Design review of a minibinder against a family M48 peptidase

The target was a family M48 peptidase from Pseudomonadota, possibly a single domain of the protein.

Target sequence: MLRRFQACFPDVVYDTDLAVELANGQAFLDGDLKRVRLYGGLVRHREMTSAALALTLAHETGHHLGGPPFLPFHRWLSSEERATEWGTTVGLQRVFGERTARRIAGQGGRQLERIRGASDVTT

Starting binder sequence: GVYEGFTPKERELAEFSVREARSAYEYVLRKLRSGELSLEEAVEEAADNVVSFVHGLLPDISEEKLERLRRHLKRRYERRLRRAAAQ

Predicted starting complex, target first:
Amino acid sequence: MLRRFQACFPDVVYDTDLAVELANGQAFLDGDLKRVRLYGGLVRHREMTSAALALTLAHETGHHLGGPPFLPFHRWLSSEERATEWGTTVGLQRVFGERTARRIAGQGGRQLERIRGASDVTT
Amino acid sequence: GVYEGFTPKERELAEFSVREARSAYEYVLRKLRSGELSLEEAVEEAADNVVSFVHGLLPDISEEKLERLRRHLKRRYERRLRRAAAQ
């Protein structure tokens, strides 16, 4: 999954930190690098699915590539709403094509909500 | 201290974020040594990067707590960067 996103978005660097038990992913600036990191608590979550993982990656990518509106205190990261909008449309469609992207956005959204209550624990 | 009034979860994730932000420090130190950043710019960028990281993990944390953490980190990074730049 990460390799597919990396191929489609070469300006973003994707990795994991499997030693960290957080059920979350995160977009951040690592010096000059736009980084998306997934933590072990999310990746190894017993209820994790390919669709939920793909949606997480698309959402976090959207923080870097979604544009305005930005977070109030960080001018380089798109807002949560913009990251979701960009991720569920442009992001998933680029990686998977339109039909599969719609399926992932719907199914993945429900699955991710069960895993972490998406609005309460998203980066 | 800087973590006064933080919940146990808030403190845990803030401390985690400070530890994970080592690359932010190394990045700004390199830029300070090359002259691309002034000391003040390097301090601001490092502190803002960590605060942004914390907010990503704790979106509901109060702005007051983030600002206290920012001020603390600025003082800490200023001391570290000044010493490292003098070597």

Every structure and every effect on binding described here was computed from models of the complex, and none was measured.

The first variant made the replacement L13V in helix 1 of the starting binder, which served as the initial reference. L13 had rested against target L22. Relative to the reference, L13V was predicted to bind about equally well. The shorter valine had no consistent contact with the target. Elsewhere, binder L57 picked up target N24, and binder N49 lost its hydrogen bond to the backbone of target L29. The contact made by L13 appeared dispensable, but the reference was kept.

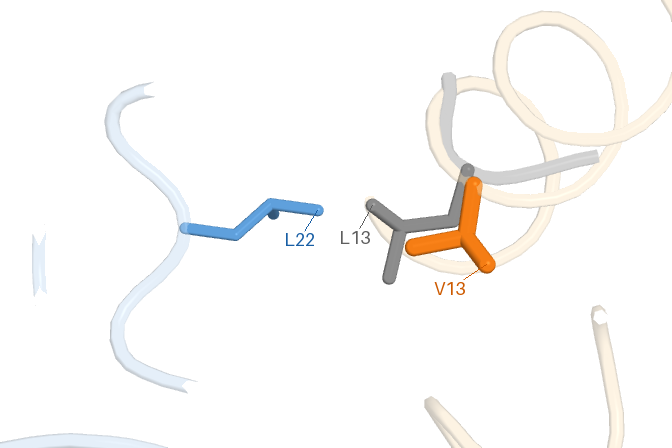
L13V is shown beside target L22, with the old side chain in gray, the new one in orange and the target in blue. Dashes in these pictures mark polar contacts in a single prediction; the description keeps to bonds found in a majority of the models.

L57P changed a helix 2 leucine that lay against target L22 and Q26. Swapping in proline was predicted to leave a much weaker binder. The variant could not be placed on the target with confidence. Proline lacks both leucine's reach and a backbone amide hydrogen, so it may have removed packing and distorted the helix at once.

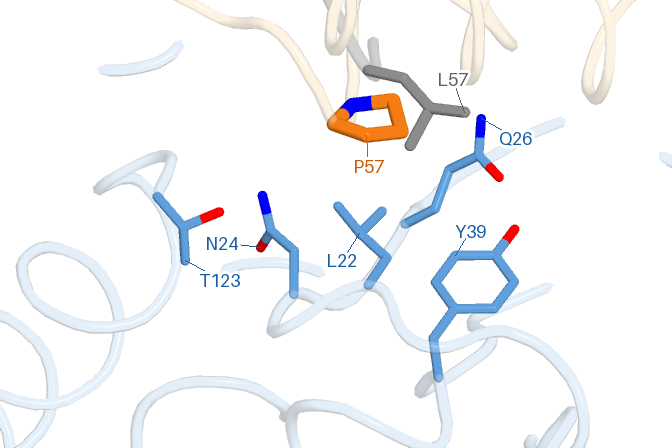
L57P is shown with target L22, N24, Q26, Y39 and T123.

F16H altered the helix 1 ring that covered target V20, L22 and Y39. The computed verdict was an impaired binder. No reliable arrangement of the complex emerged. Histidine's smaller, more polar ring was probably a poorer match for this largely hydrophobic patch.

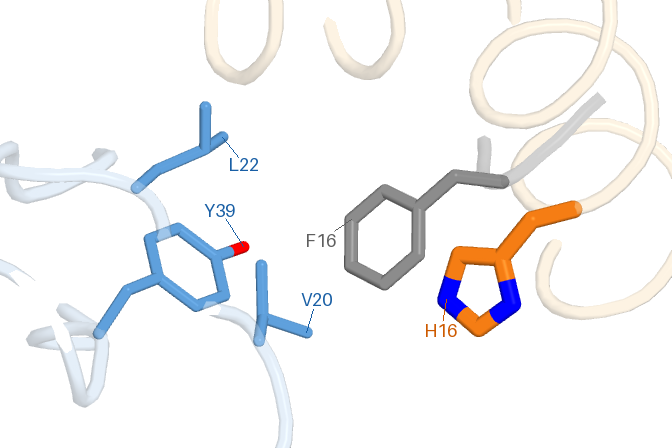
F16H is shown with target V20, L22 and Y39.

H55K replaced a helix 2 histidine that had no persistent target contact in the starting design. Compared with the reference, it was predicted to bind far worse. The models left its placement uncertain, and the contacts of the original histidine did not explain so large a loss.

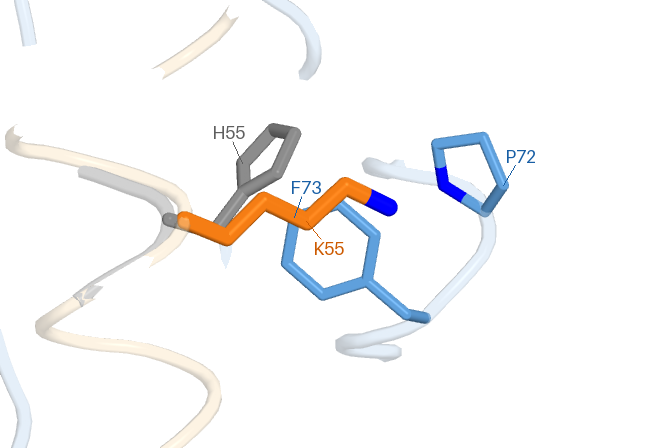
H55K, laid onto the reference pose, is shown near target P72 and F73.

Y27I replaced a helix 1 tyrosine that lay over the target loop residues G31 and D32 and hydrogen-bonded to D32. Introducing isoleucine was expected to weaken binding. The resulting complex was too uncertain to assign contacts. A flat ring can lie closely over the exposed backbone at a glycine, which a shorter, branched side chain probably could not do.

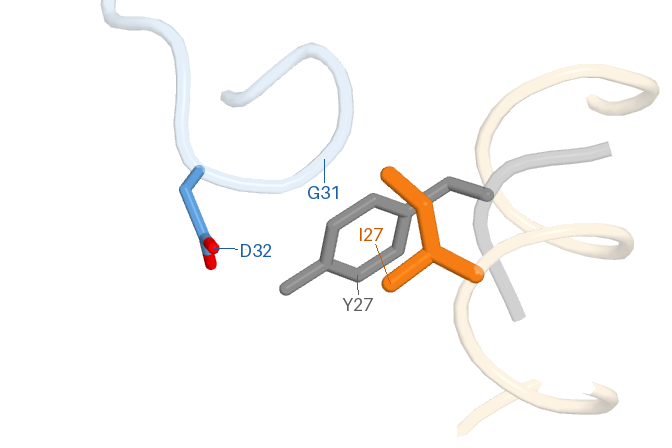
Y27I is shown with target G31 and D32.

S23R, one turn earlier in helix 1, replaced a serine that hydrogen-bonded to target D30. The predicted verdict was a greatly improved binder. Arginine lay along target D30 and L33 and formed a salt bridge with D32. Its reach and positive charge probably suited this acidic stretch well enough to outweigh the nearby like charge of target R35. The gain also survived the loss of hydrogen bonds from binder Y27 to target D32 and from binder N49 to the target L29 backbone. This variant became the reference.

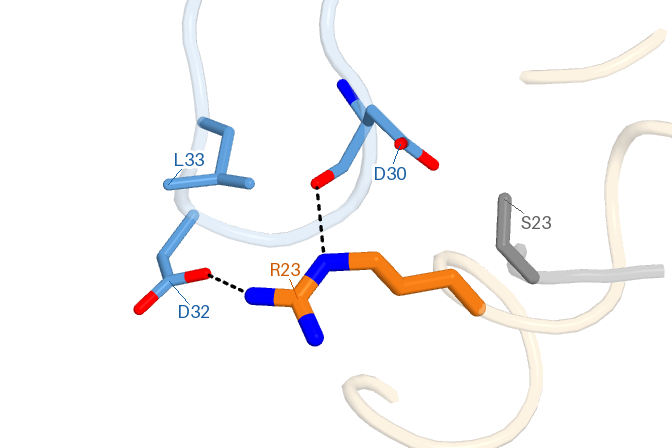
S23R is shown with target D30, D32 and L33.

R23H exchanged that arginine, with its packing against target D30 and L33 and its salt bridge to D32, for histidine. Relative to the new reference, predicted binding was far worse. No dependable binding position was found. Histidine is shorter and mostly uncharged at neutral pH, so it was unlikely to sustain the salt bridge.

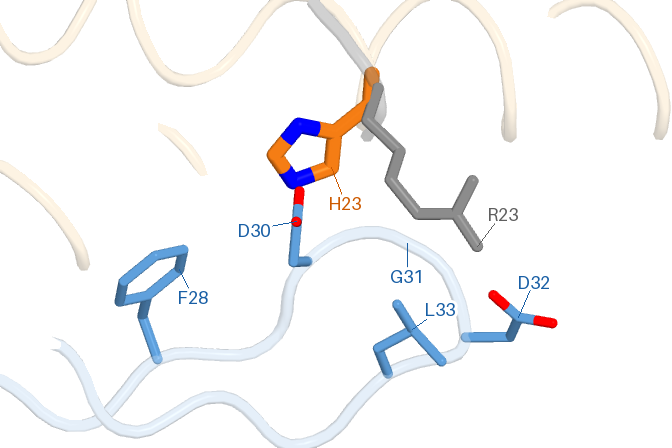
R23H, laid onto the reference pose, is shown with target F28, D30, G31, D32 and L33.

Y27G removed the helix 1 ring that still rested on target G31 and D32. Swapping in glycine was predicted to give a much weaker binder. Glycine only grazed target G31, and binder R23 now lay near the like-charged target R37. At target F73, binder R70 gained a contact while binder E63 lost one. Since the tyrosine's hydrogen bond was already absent from the reference, its value probably lay in covering the loop, although glycine may also have destabilized the helix.

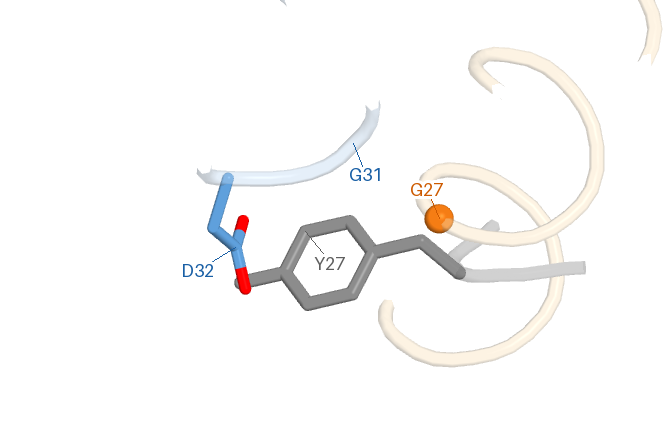
Y27G is shown with target G31 and D32.

D60E lengthened an acidic residue in the binder loop after helix 2, where aspartate had no lasting contact with the target. The modelled verdict was a roughly equivalent binder. Glutamate likewise found no regular partner, as might be expected of a conservative change outside the contact surface. It was not carried forward.

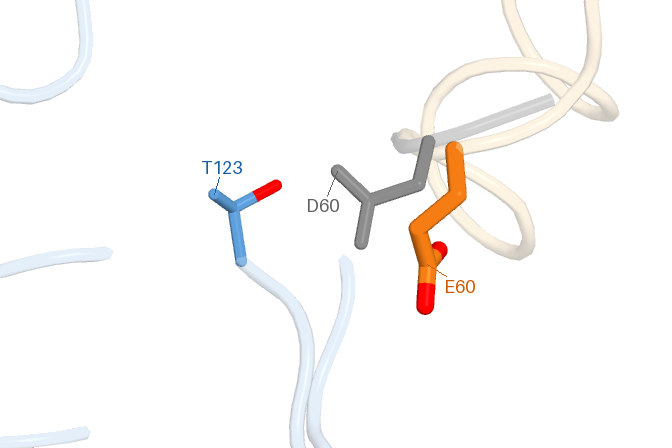
D60E is shown with target T123.

F53T changed a helix 2 phenylalanine that sat against target Q26 and F28 and made a backbone hydrogen bond to Q26. Against the reference, it was predicted to bind far worse. The models did not settle on a trustworthy complex. Threonine was probably too small to replace the ring's packing, and its branched side chain is also less favorable in a helix.

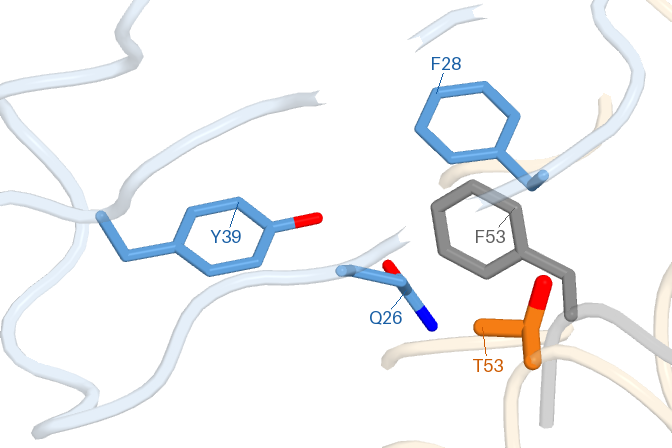
F53T is shown with target Q26, F28 and Y39.

E20Q neutralized a helix 1 glutamate that formed a salt bridge with target R37 but also sat near the negatively charged target D17. Swapping in glutamine was predicted to make a stronger binder. The amide held on to R37 through a hydrogen bond. Relief from repulsion by D17 was apparently worth more than the salt bridge. E20Q joined S23R in the reference.

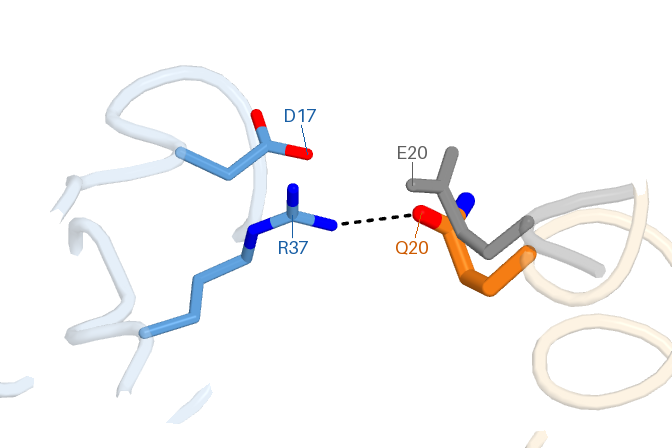
E20Q is shown with target D17 and R37.

R23H was then tried with Q20 present. Here the binder's arginine lay against target D30 and L33, hydrogen-bonded to the D30 backbone and paired with D32, while remaining close to target R35. The computed verdict was a severely impaired binder. Its position on the target was again unresolved, suggesting that the change at position 20 had not relieved the need for a long, positive side chain at 23.

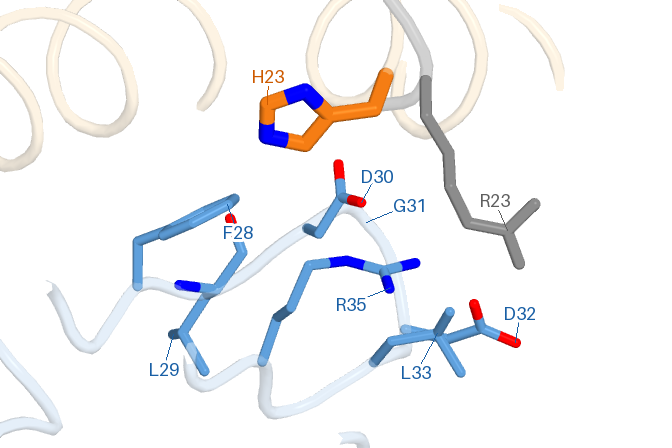
R23H, laid onto the reference pose, is shown with target F28 through L33 and R35.

F16L replaced the helix 1 phenylalanine, which in this reference touched target V20 and Y39. Relative to the reference, the variant was expected to bind far worse. Leucine kept the contact with V20 but lost Y39. Hydrophobic character alone seemed insufficient, and a broad ring was probably needed to span the patch.

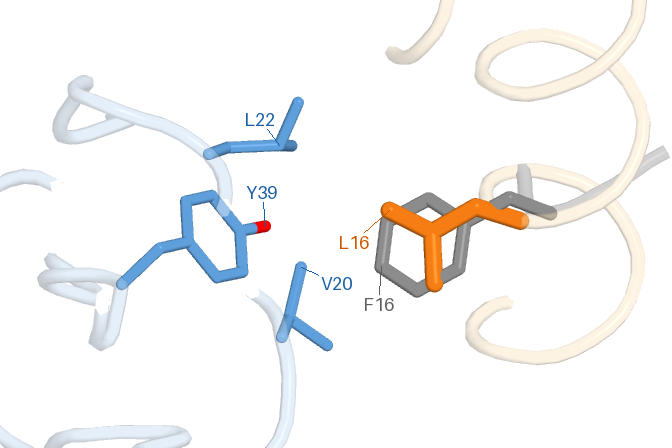
F16L is shown with target V20, L22 and Y39.

L66K changed a helix 3 leucine that leaned on target F73. Putting lysine there was predicted to leave a far weaker binder. No convincing bound arrangement was obtained. The charge may have been poorly tolerated in a hydrophobic contact, or it may have disturbed packing among the binder's own helices.

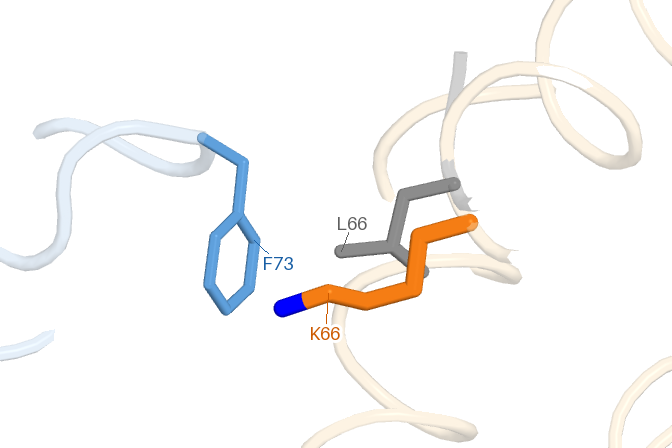
L66K is shown with target F73.

F16Y added a hydroxyl to the helix 1 ring that contacted target V20 and Y39. The predicted verdict was an improved binder. Tyrosine kept that packing, extended it to target D17 and hydrogen-bonded to target D17 and R37. It probably succeeded by reaching the polar rim of the patch without giving up the ring. Elsewhere, binder L57 gained target Y39 and binder R23 was no longer near target R35, while binder S52 and E63 lost their packing against target H74 and F73, respectively. F16Y was carried into the reference.

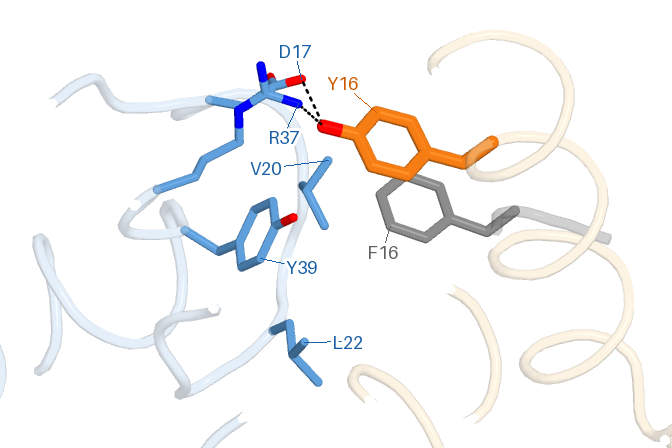
F16Y is shown with target D17, V20, L22, R37 and Y39.

L57Q replaced the helix 2 leucine, now seated among target L22, Q26 and Y39. Compared with the updated reference, predicted binding was far worse. Glutamine touched target L22, N24 and Q26 and hydrogen-bonded to N24 and Q26, but lost Y39. Binder S52 gained a backbone hydrogen bond to target H74, while binder Q20 lost its bond to target R37. The new polar contacts probably did not repay the cost of taking an amide out of water and giving up hydrophobic packing.

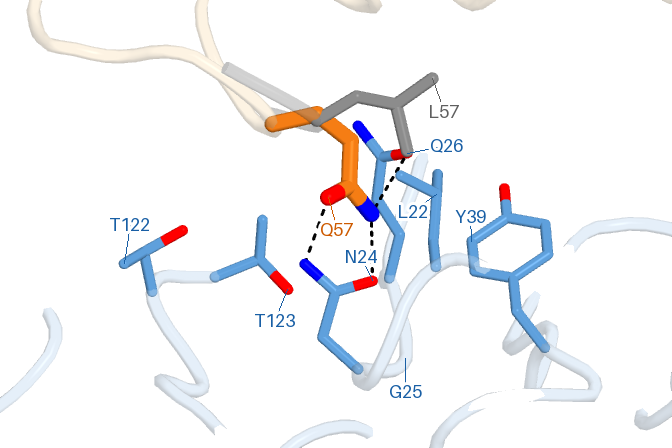
L57Q is shown with nearby target residues, including L22, N24, Q26 and Y39.

Y16S replaced the helix 1 tyrosine that lay against target D17, V20 and Y39 and hydrogen-bonded to D17 and R37. Swapping in serine was predicted to weaken binding greatly. Serine made no sustained target contact, and binder S52 switched its hydrogen bond from the target F73 backbone to H74. A hydroxyl at position 16 seemed useful only with a ring to carry it to its partners.

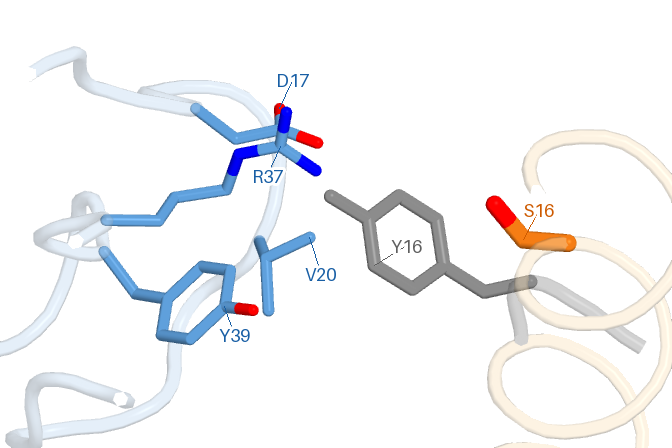
Y16S is shown with target D17, V20, R37 and Y39.

L57F put an aromatic ring in place of the helix 2 leucine touching target L22, Q26 and Y39. The modelled verdict was a badly impaired binder. Phenylalanine touched the same residues, and binder S52 regained packing against target H74, so the contacts did not account for the loss. The larger, flatter side chain may have fitted the space less well.

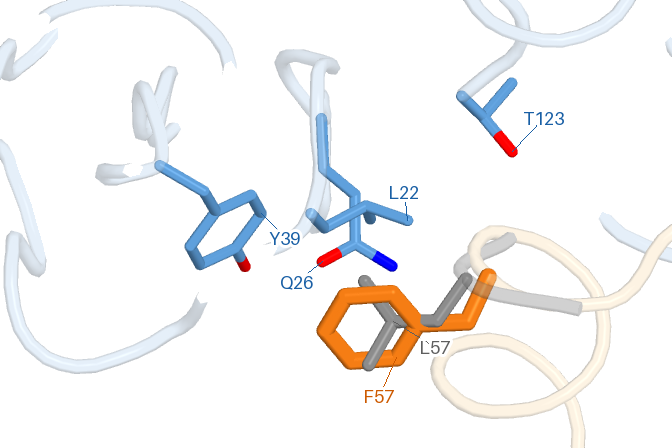
L57F is shown with target L22, Q26, Y39 and T123.

L57Y exchanged the same leucine, between target L22, Q26 and Y39, for tyrosine. Relative to the reference, it was predicted to bind far worse. The complex could not be modelled reliably. Together with proline, glutamine and phenylalanine, this suggested that the site depended on leucine's shape as well as its hydrophobicity.

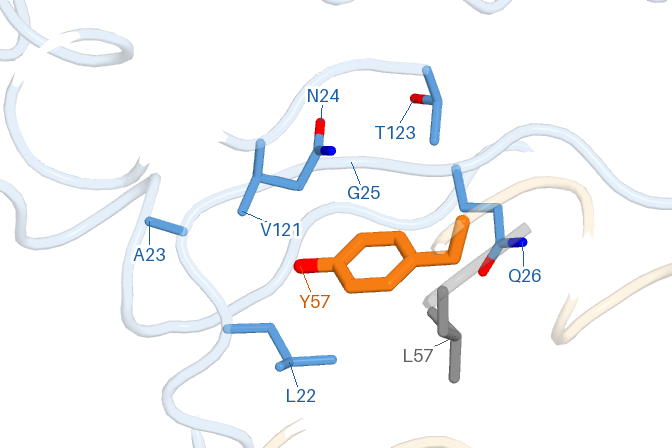
L57Y is shown with target L22 through Q26, V121 and T123.

The best design combined F16Y, E20Q and S23R. Its interface was modelled with confidence, and it was predicted to bind far better than the start.

Final binder sequence: GVYEGFTPKERELAEYSVRQARRAYEYVLRKLRSGELSLEEAVEEAADNVVSFVHGLLPDISEEKLERLRRHLKRRYERRLRRAAAQ

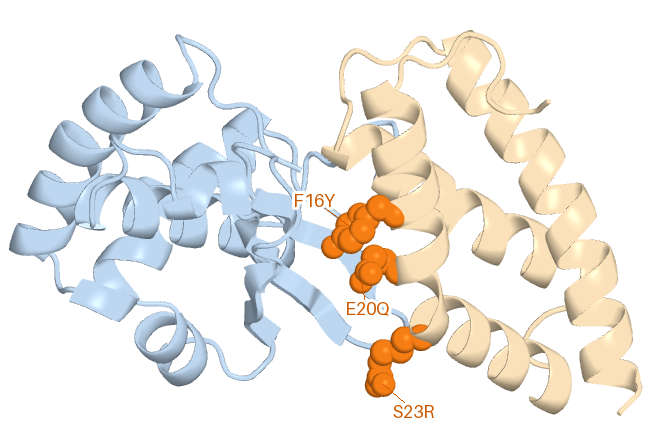
The whole final complex is shown with the target in pale blue, the binder in pale orange and the F16Y, E20Q and S23R side chains as orange spheres.

On binder helix 1, the predictions favored tyrosine at 16, with its ring over target V20 and Y39 and its hydroxyl reaching D17 and R37. Histidine, leucine and serine all fared worse there. At binder position 20, they favored a neutral amide that could bond to target R37 without repelling D17. Position 23 did best with arginine, long enough to lie along target D30 and L33 and pair with D32, and poorly with histidine. Position 27 did better with a tyrosine ring over target G31 and D32 than with isoleucine or glycine.

On the other binder helices, the predictions favored keeping the aromatic F53 against target Q26 and F28, and the aliphatic L57 among target L22, Q26 and Y39. They also favored retaining binder L66 and H55, the latter touching target F73 and hydrogen-bonding to H74 in the final model. Binder K9 and S52 bonded to the backbones of target E21 and F73, respectively, but were never varied, while binder positions 13 and 60 tolerated conservative changes. The replacements to avoid, on these predictions, were smaller side chains at the aromatic positions 16, 27 and 53, lysine at 55 or 66, and proline, a polar amide or an aromatic ring at 57.